A binder for this site on the Nitrososphaerota methylated-DNA--[protein]-cysteine S-methyltransferase had two kinds of chemistry to satisfy. A loop rich in proline and isoleucine offered a nonpolar surface, while around it lay acidic and basic side chains, which are costly to take out of water without a polar partner.

The target sequence: MKYLYLIFYHMKRQLKASDVYDILVRIPEGKVTTYGDIAKALGHPRASRAVGRILNSNPNPIIVPCHRVVMSNGSIGGYAFGKARKKGLLKKEGLRFMGDNMLHDFAGCRANLVKLS

The starting nanobody (VHH): QVQLVESGGGVVQPGRSLRLSCAASGFTFSSLGMGWYRQAPGKQRELVASISKFGVGRNYADSVKGRFTISRDNSKNTMYLQMNSLKPEDTAVYYCAKAELGPSGTFRLYWGQGTQVTVSS

Predicted starting complex, target first:
């Protein structure tokens, strides 16, 4: 009985789409995060590709701002509705880009997920 | 005290137009993005369109692209959905919604009560 409760505890700690969305709705306009930062914040530091798959299936674009998730090198990355659309959204939120879809001042616009909690 | 009130629904023939309104109160309307969702009988609620807080970012479901236009007027705390070239498949209850964090810090959508749109020949 207690062992089954611990198993359910570990299953509840699996990376879930809802956990990713909880982080995303806290990221303000003008800030971004990374697939890796989300994965680390959720206790799954090596699961950045799984985070990407969850974001690609986001049923609530804009309301849940998956467009604010970029790659760790400051590159925009993919988006369910295309890179041009993602870049347009980020520009309208005040983000600037260098060539080839690289964020200008990535360190300055990168959200601190610990402070958002 | 958060309220979202949809209006503008009705019964119309295919090919006609309707304009839905969502009046918002009890929160800072201009601080967040909003969306229109719909639920047809026997189907799950689906996103129709969403709009960023200043109205410049907009997203549409493929089934409504080119026919529906989402907009907002932050001075009136109101969001709109212009629905042109209506089809029987657009028959649904339409809801406006916003993001919120529930008691344990979990994302959920706060919904209005909805307005019925019926497109019938």
């Amino acid at each position: 009985m207690k062992y089954l409760y611990l198993i359910f505890y570990h299953m509840k700690r699996q990376l879930k789409a809802s956990d990713v969305y909880d982080i995303l709705v806290r990221i303000p306009e003008g800030k971004v995060t990374t697939y890796g930062d989300i994965a680390k914040a959720l206790g799954h530091p090596r699961a950045s590709r799984a985070v990407g798959r969850i974001l690609n299936s986001n049923p609530n674009p804009i309301i849940v701002p998956c467009h604010r998730v970029v790659m760790s090198n400051g590159s925009i990355g993919g988006y369910a509705f295309g890179k041009a659309r993602k870049k347009g959204l980020l520009k309208k939120e005040g983000l600037r880009f260098m060539g080839d879809n690289m964020l200008h001042d990535f360190a300055g616009c990168r959200a601190n997920l610990v402070k958002l909690s | 005290q958060v309220q979202l009130v949809e209006s503008g629904g009705g019964v119309v023939q295919p090919g006609r137009s309707l304009r839905l309104s969502c009046a918002a109160s009890g929160f800072t309307f201009s601080s967040l993005g909003m969306g229109w969702y719909r639920q047809a009988p026997g189907k799950q609620r689906e996103l129709v369109a969403s709009i960023s807080k200043f109205g410049v970012g907009r997203n549409y479901a493929d089934s409504v692209k080119g026919r529906f236009t989402i907009s907002r007027d932050n001075s009136k705390n109101t969001m709109y959905l212009q629905m042109n070239s209506l089809k029987p498949e657009d028959t649904a209850v339409y809801y406006c919604a916003k993001a919120e964090l529930g008691p344990s810090g979990t994302f959920r959508l706060y919904w209005g009560q909805g307005t019925q749109v019926t497109v019938s020949s």

Residues were numbered sequentially along each chain, not by an antibody scheme. All structures and outcomes here were a computational model's reading of the interface, and none was measured in a lab. Each design was made from the best one so far, called the template, and compared with it.

## Design 1: A99R

A99R replaced a CDR3 alanine that only grazed target I63. The result was a far poorer predicted binder, and the change was dropped. The complex could not be modelled reliably, but a long, charged arginine probably found neither room nor a partner beside the nonpolar loop.

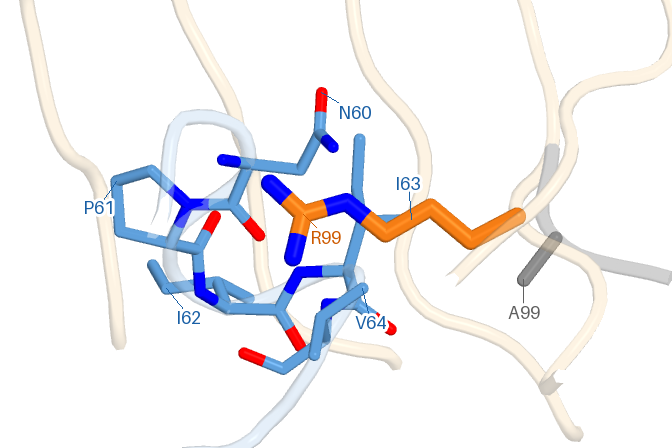
A99R laid onto the template's pose, with the old side chain in gray, the new one in orange and target N60 to V64 in blue. Dashes in these pictures mark polar contacts in a single prediction; the text counts only contacts that most of the models share.

## Design 2: S52L and T106R

S52L altered a CDR2 serine in light contact with target I62, and T106R a CDR3 threonine that brushed target D22. Together they were predicted to be very harmful, so neither was kept. No dependable pose emerged. Both changes added bulk and may have crowded the interface, but their effects could not be separated.

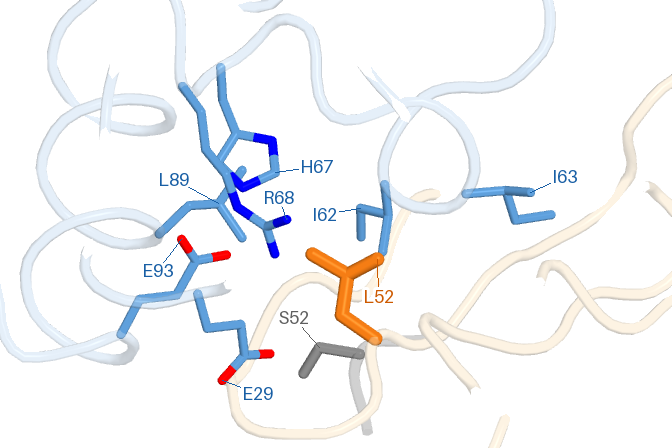
S52L laid onto the template's pose, near target E29, I62, L89 and E93.

## Design 3: M34D and N59D

M34D and N59D introduced aspartates at a CDR1 methionine that skimmed target I63 and a CDR2 asparagine that rested on target P61 and I62. This design was predicted to bind much more weakly and was set aside. Its placement on the target was uncertain. Position 34 usually points into a nanobody's core, so a charge there may have disturbed the fold, while the other would have faced nonpolar target residues. Either could have been responsible.

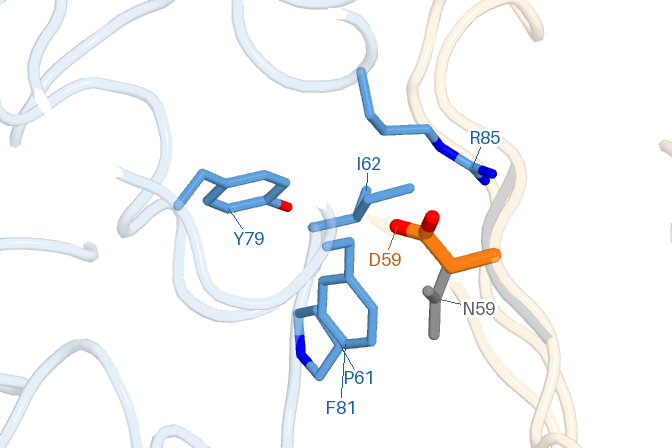
N59D laid onto the template's pose, near target P61, I62, F81 and R85.

## Design 4: V56K and L109I

V56K changed a CDR2 valine that lay against target K92 and hydrogen-bonded to it through the backbone. L109I changed a CDR3 leucine at the fringe of target N60 and I63. The pair made a much poorer predicted binder, and the template stood. There was no trustworthy structure to inspect. Repulsion between the new lysine and target K92 was a plausible cause, although L109I could not be cleared.

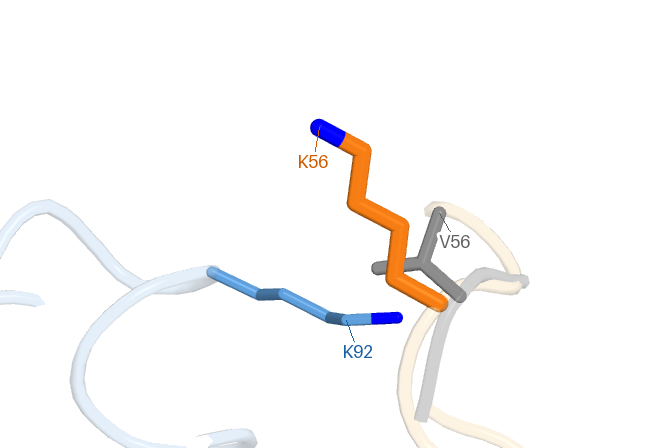
V56K laid onto the template's pose, beside target K92.

## Design 5: S50A

S50A removed the hydroxyl from a CDR2 serine that hydrogen-bonded to the backbone of target P61 and sat against target I63. This small change was predicted to be highly harmful and was discarded. The binder no longer had a well-defined position. Since alanine should fit wherever serine does, the lost hydrogen bond was the likeliest reason.

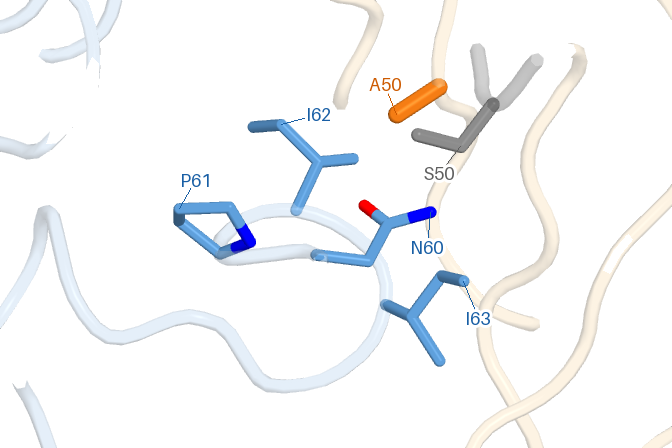
S50A beside target N60, P61, I62 and I63.

## Design 6: S50E

S50E put glutamate in place of the same serine, the partner of target P61 and I63. Predicted binding was far weaker, so the serine stayed. No reliable contacts could be read. Glutamate is longer and normally cannot donate a hydrogen bond to a backbone carbonyl, which suggested that polarity alone was not enough here.

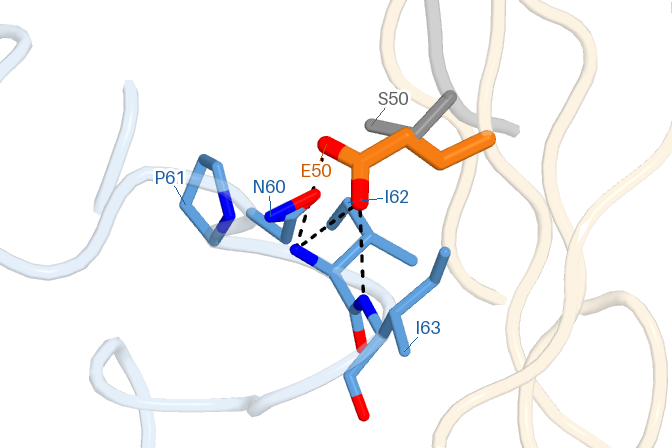
S50E with the target loop from N60 to I63.

## Design 7: G35V

G35V added a branched side chain to a CDR1 glycine that just reached target I63. The design was a far poorer predicted binder and went no further. It gave no convincing complex. Although valine suits isoleucine chemically, it probably filled space that the target loop or neighbouring binder residues needed.

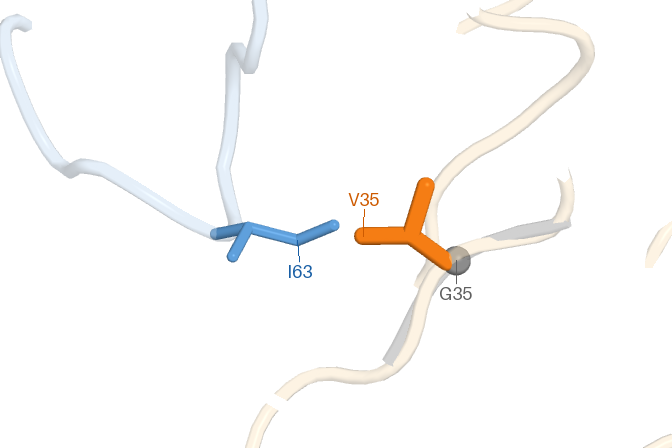
G35V laid onto the template's pose, next to target I63.

## Design 8: L101I

L101I exchanged a CDR3 leucine, which leaned on target V25 and R26, for its isomer. The change was predicted to be harmless but offered no advantage, and the template kept leucine. Isoleucine held the contact with V25 and lost that with R26, while binder N59 gained one with target F81. The position appeared to accept either shape of nonpolar side chain.

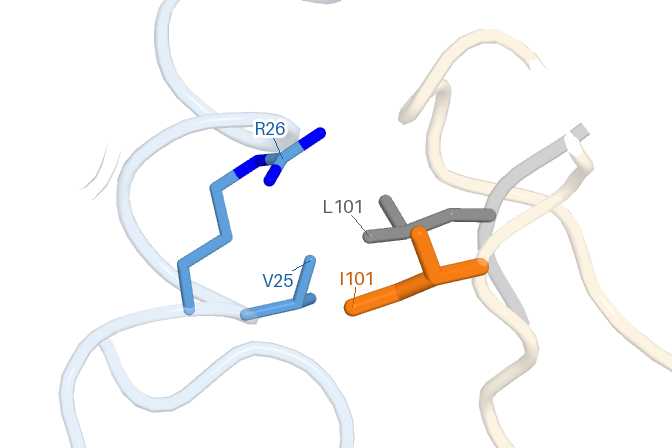
L101I beside target V25 and R26.

## Design 9: G35T

G35T placed threonine at the glycine bordering target I63. This design was predicted to bind much more weakly, and glycine was retained. Its pose was unresolved. Threonine is roughly a polar counterpart of valine, so their shared outcome pointed to a lack of space more than to polarity.

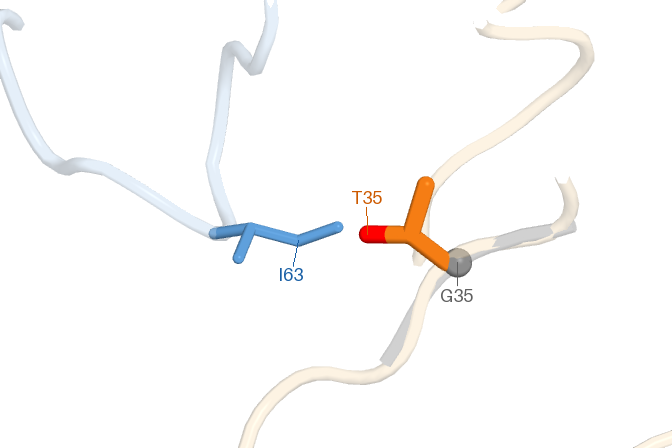
G35T laid onto the template's pose, next to target I63.

## Design 10: F107W

F107W enlarged a CDR3 ring that nestled among target Y21, D22, V25 and V64, at a residue whose backbone also hydrogen-bonded to D22. The prediction marked it as very harmful, and it was rejected. The binder could not be placed with any certainty. The hollow that held phenylalanine was probably the wrong size or shape for tryptophan's double ring.

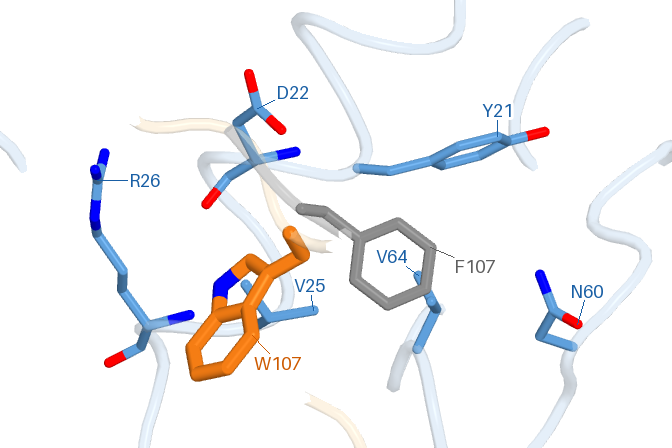
F107W laid onto the template's pose, among target Y21, D22, V25 and V64.

## Design 11: S50F

S50F swapped in an aromatic ring for the serine that bonded to target P61 and touched target I63. A much poorer predicted binder resulted, leaving the template as it was. No credible pose was found. With alanine, glutamate and phenylalanine all disfavored, the position seemed to need both small size and a hydrogen bond donor.

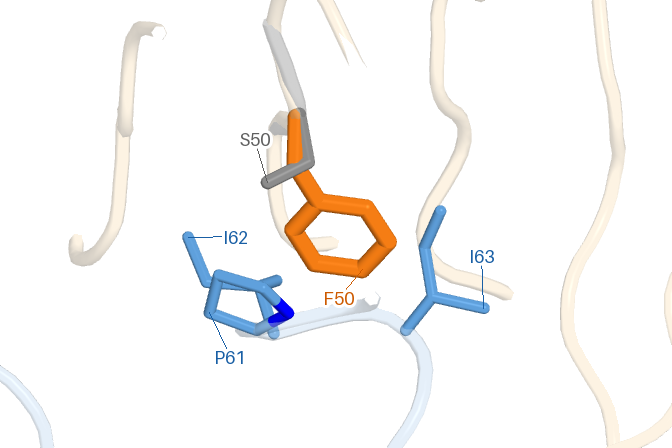
S50F laid onto the template's pose, against target P61, I62 and I63.

## Design 12: F54S

F54S replaced a CDR2 phenylalanine that made only glancing contact with target E29. The design was predicted to bind far more tightly and became the template. The new serine hydrogen-bonded to E29. Elsewhere, binder F107 gained contact with target S18 and lost its backbone bond to target D22, suggesting some resettling of the interface. The gain probably came from giving a carboxylate a hydroxyl partner in place of a poorly used nonpolar ring.

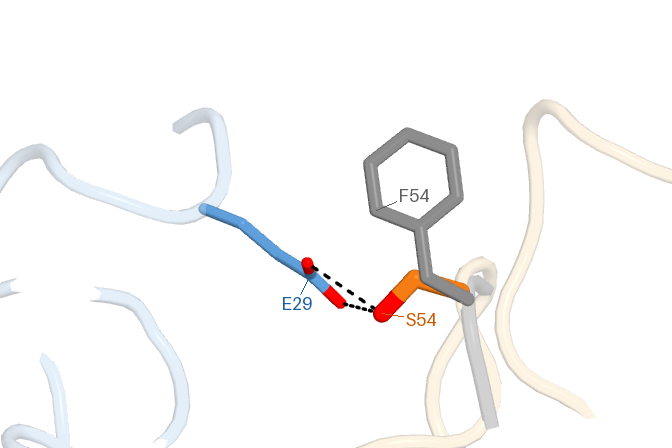
F54S beside target E29, with the old binder laid onto the new pose.

## Design 13: G57T

G57T gave a side chain to a CDR2 glycine in slight contact with target I62 and L89. Predicted binding was essentially unchanged, and the change was not adopted. Threonine lay against target L89, K92 and E93. There was evidently room here, but the added contact may only have offset the cost of covering charged groups.

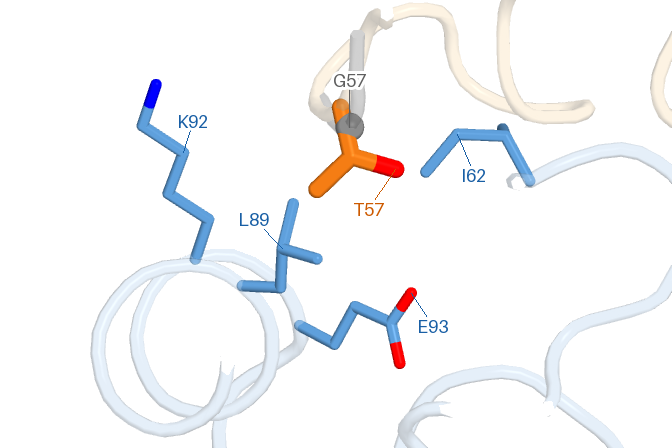
G57T among target I62, L89, K92 and E93.

## Design 14: L101I

L101I was now made in the template carrying F54S, where the leucine rested on target V25. It was predicted to be neutral, and leucine again remained. Isoleucine made the same contact, consistent with a position that was indifferent to where the side chain branched.

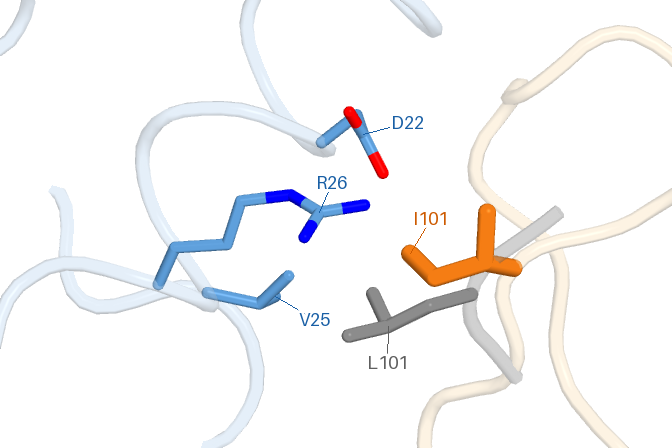
L101I near target D22, V25 and R26.

## Design 15: G102D and G105P

G102D and G105P changed two CDR3 glycines, the first lightly touching target D22 and R26 and the second target S18, D19 and D22. The combination was predicted to be harmless, with no gain to carry forward. The aspartate only brushed R26 and formed no salt bridge. The proline met target L6 and Y9, and binder T106 gained a hydrogen bond to target S18. These added contacts did not explain the flat outcome, and the two changes might have offset each other.

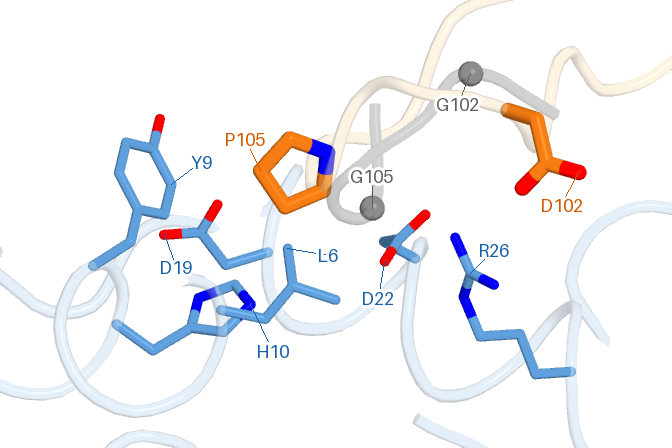
G102D and G105P with target L6, Y9, D19, D22 and R26.

## Design 16: R58T

R58T shortened a CDR2 arginine whose backbone hydrogen-bonded to target R85. This gave a better predicted binder, and the change joined F54S in the template. Threonine kept the same backbone bond, so the contacts did not account for the gain. One possibility was that removing a positive charge eased repulsion from R85; another was that threonine suited the local strand conformation.

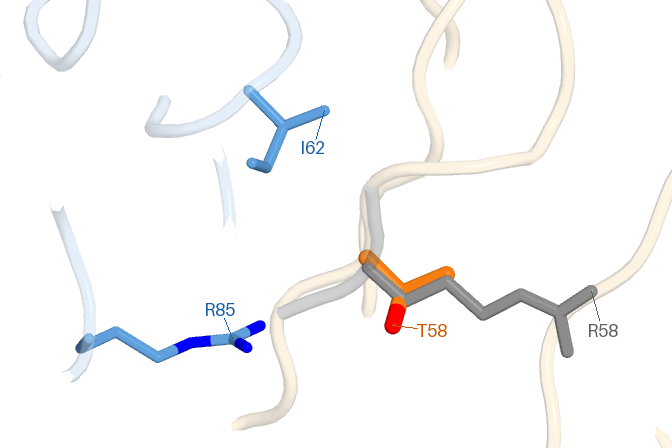
R58T near target I62 and R85.

## Design 17: K53S and G57N

K53S replaced a CDR2 lysine that lay against target E29, and G57N the glycine at the edge of target I62 and L89. The pair was predicted to be helpful, and both entered the template. Binder S53 hydrogen-bonded to E29 through backbone and side chain. Binder N57 bonded to target E93 and the backbone of target L89, while pressing against L89 and K92. Threonine at 57 had added contact without hydrogen bonds or benefit, so the new bonds were a plausible cause, but neither change was tested alone.

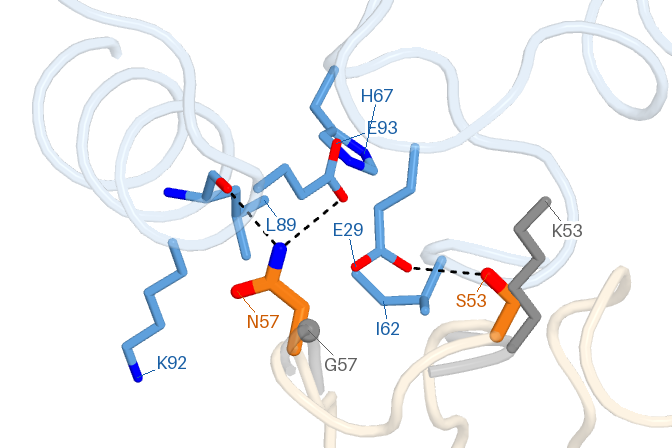
K53S and G57N with target E29, I62, L89, K92 and E93.

## Design 18: S52N

S52N lengthened a CDR2 serine that was just within reach of target E29 and I62. The design was predicted to bind about as tightly as the template and was not kept. Asparagine hydrogen-bonded to target E29 and E93, but binder L101 lost its contact with target V25. That loss may have cancelled any gain, or the two glutamates, which already had partners, may have had little more to give.

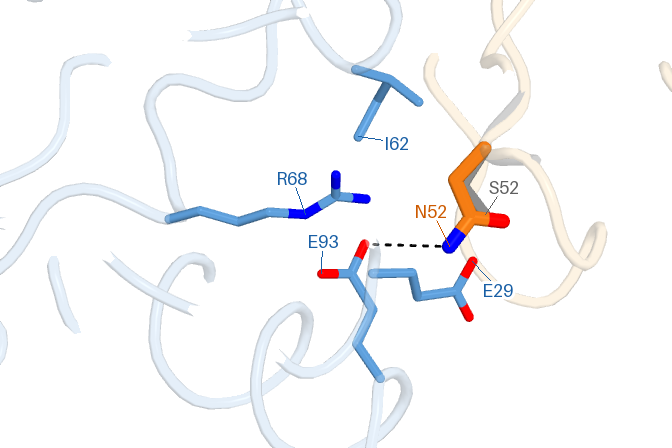
S52N among target E29, I62, R68 and E93.

## The best design and what the target favored

Design 17 was the best overall and a far better predicted binder than the start, with a confidently modelled interface. It carried K53S, F54S, G57N and R58T, all in CDR2.

Its sequence: QVQLVESGGGVVQPGRSLRLSCAASGFTFSSLGMGWYRQAPGKQRELVASISSSGVNTNYADSVKGRFTISRDNSKNTMYLQMNSLKPEDTAVYYCAKAELGPSGTFRLYWGQGTQVTVSS

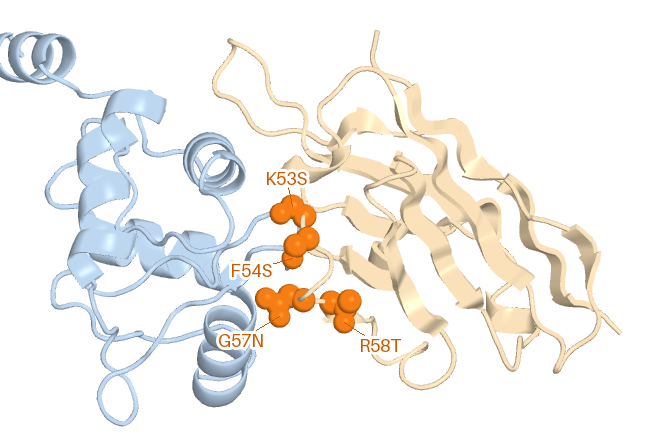
The whole final complex, with the target in pale blue, the binder in pale orange and the side chains changed by K53S, F54S, G57N and R58T as orange spheres.

At the target loop from N60 to V64, the predictions favored a close fit with small binder residues: serine at 50 to bond to the backbone of P61, glycine at 35 and alanine at 99. Binder Y37, L47 and N59 completed that surface, with Y37 hydrogen-bonding to target N60. Against the target helix bearing Y21 and V25, they favored phenylalanine at binder position 107 and accepted leucine or isoleucine at 101.

Along the charged rim, the predictions favored short, neutral, polar side chains in CDR2. The clearest case was serine at 54, facing target E29, followed by threonine at 58 and the pairing of serine at 53 with asparagine at 57, which reached target E29 and E93. Extra contacts alone did not guarantee tighter predicted binding.

The binder changes to avoid were added bulk at 35, arginine at 99, tryptophan at 107 and loss of the serine at 50. Aspartate at 34 or 59, leucine at 52, lysine at 56, arginine at 106 and isoleucine at 109 were also suspect, though each was disfavored only as part of a pair.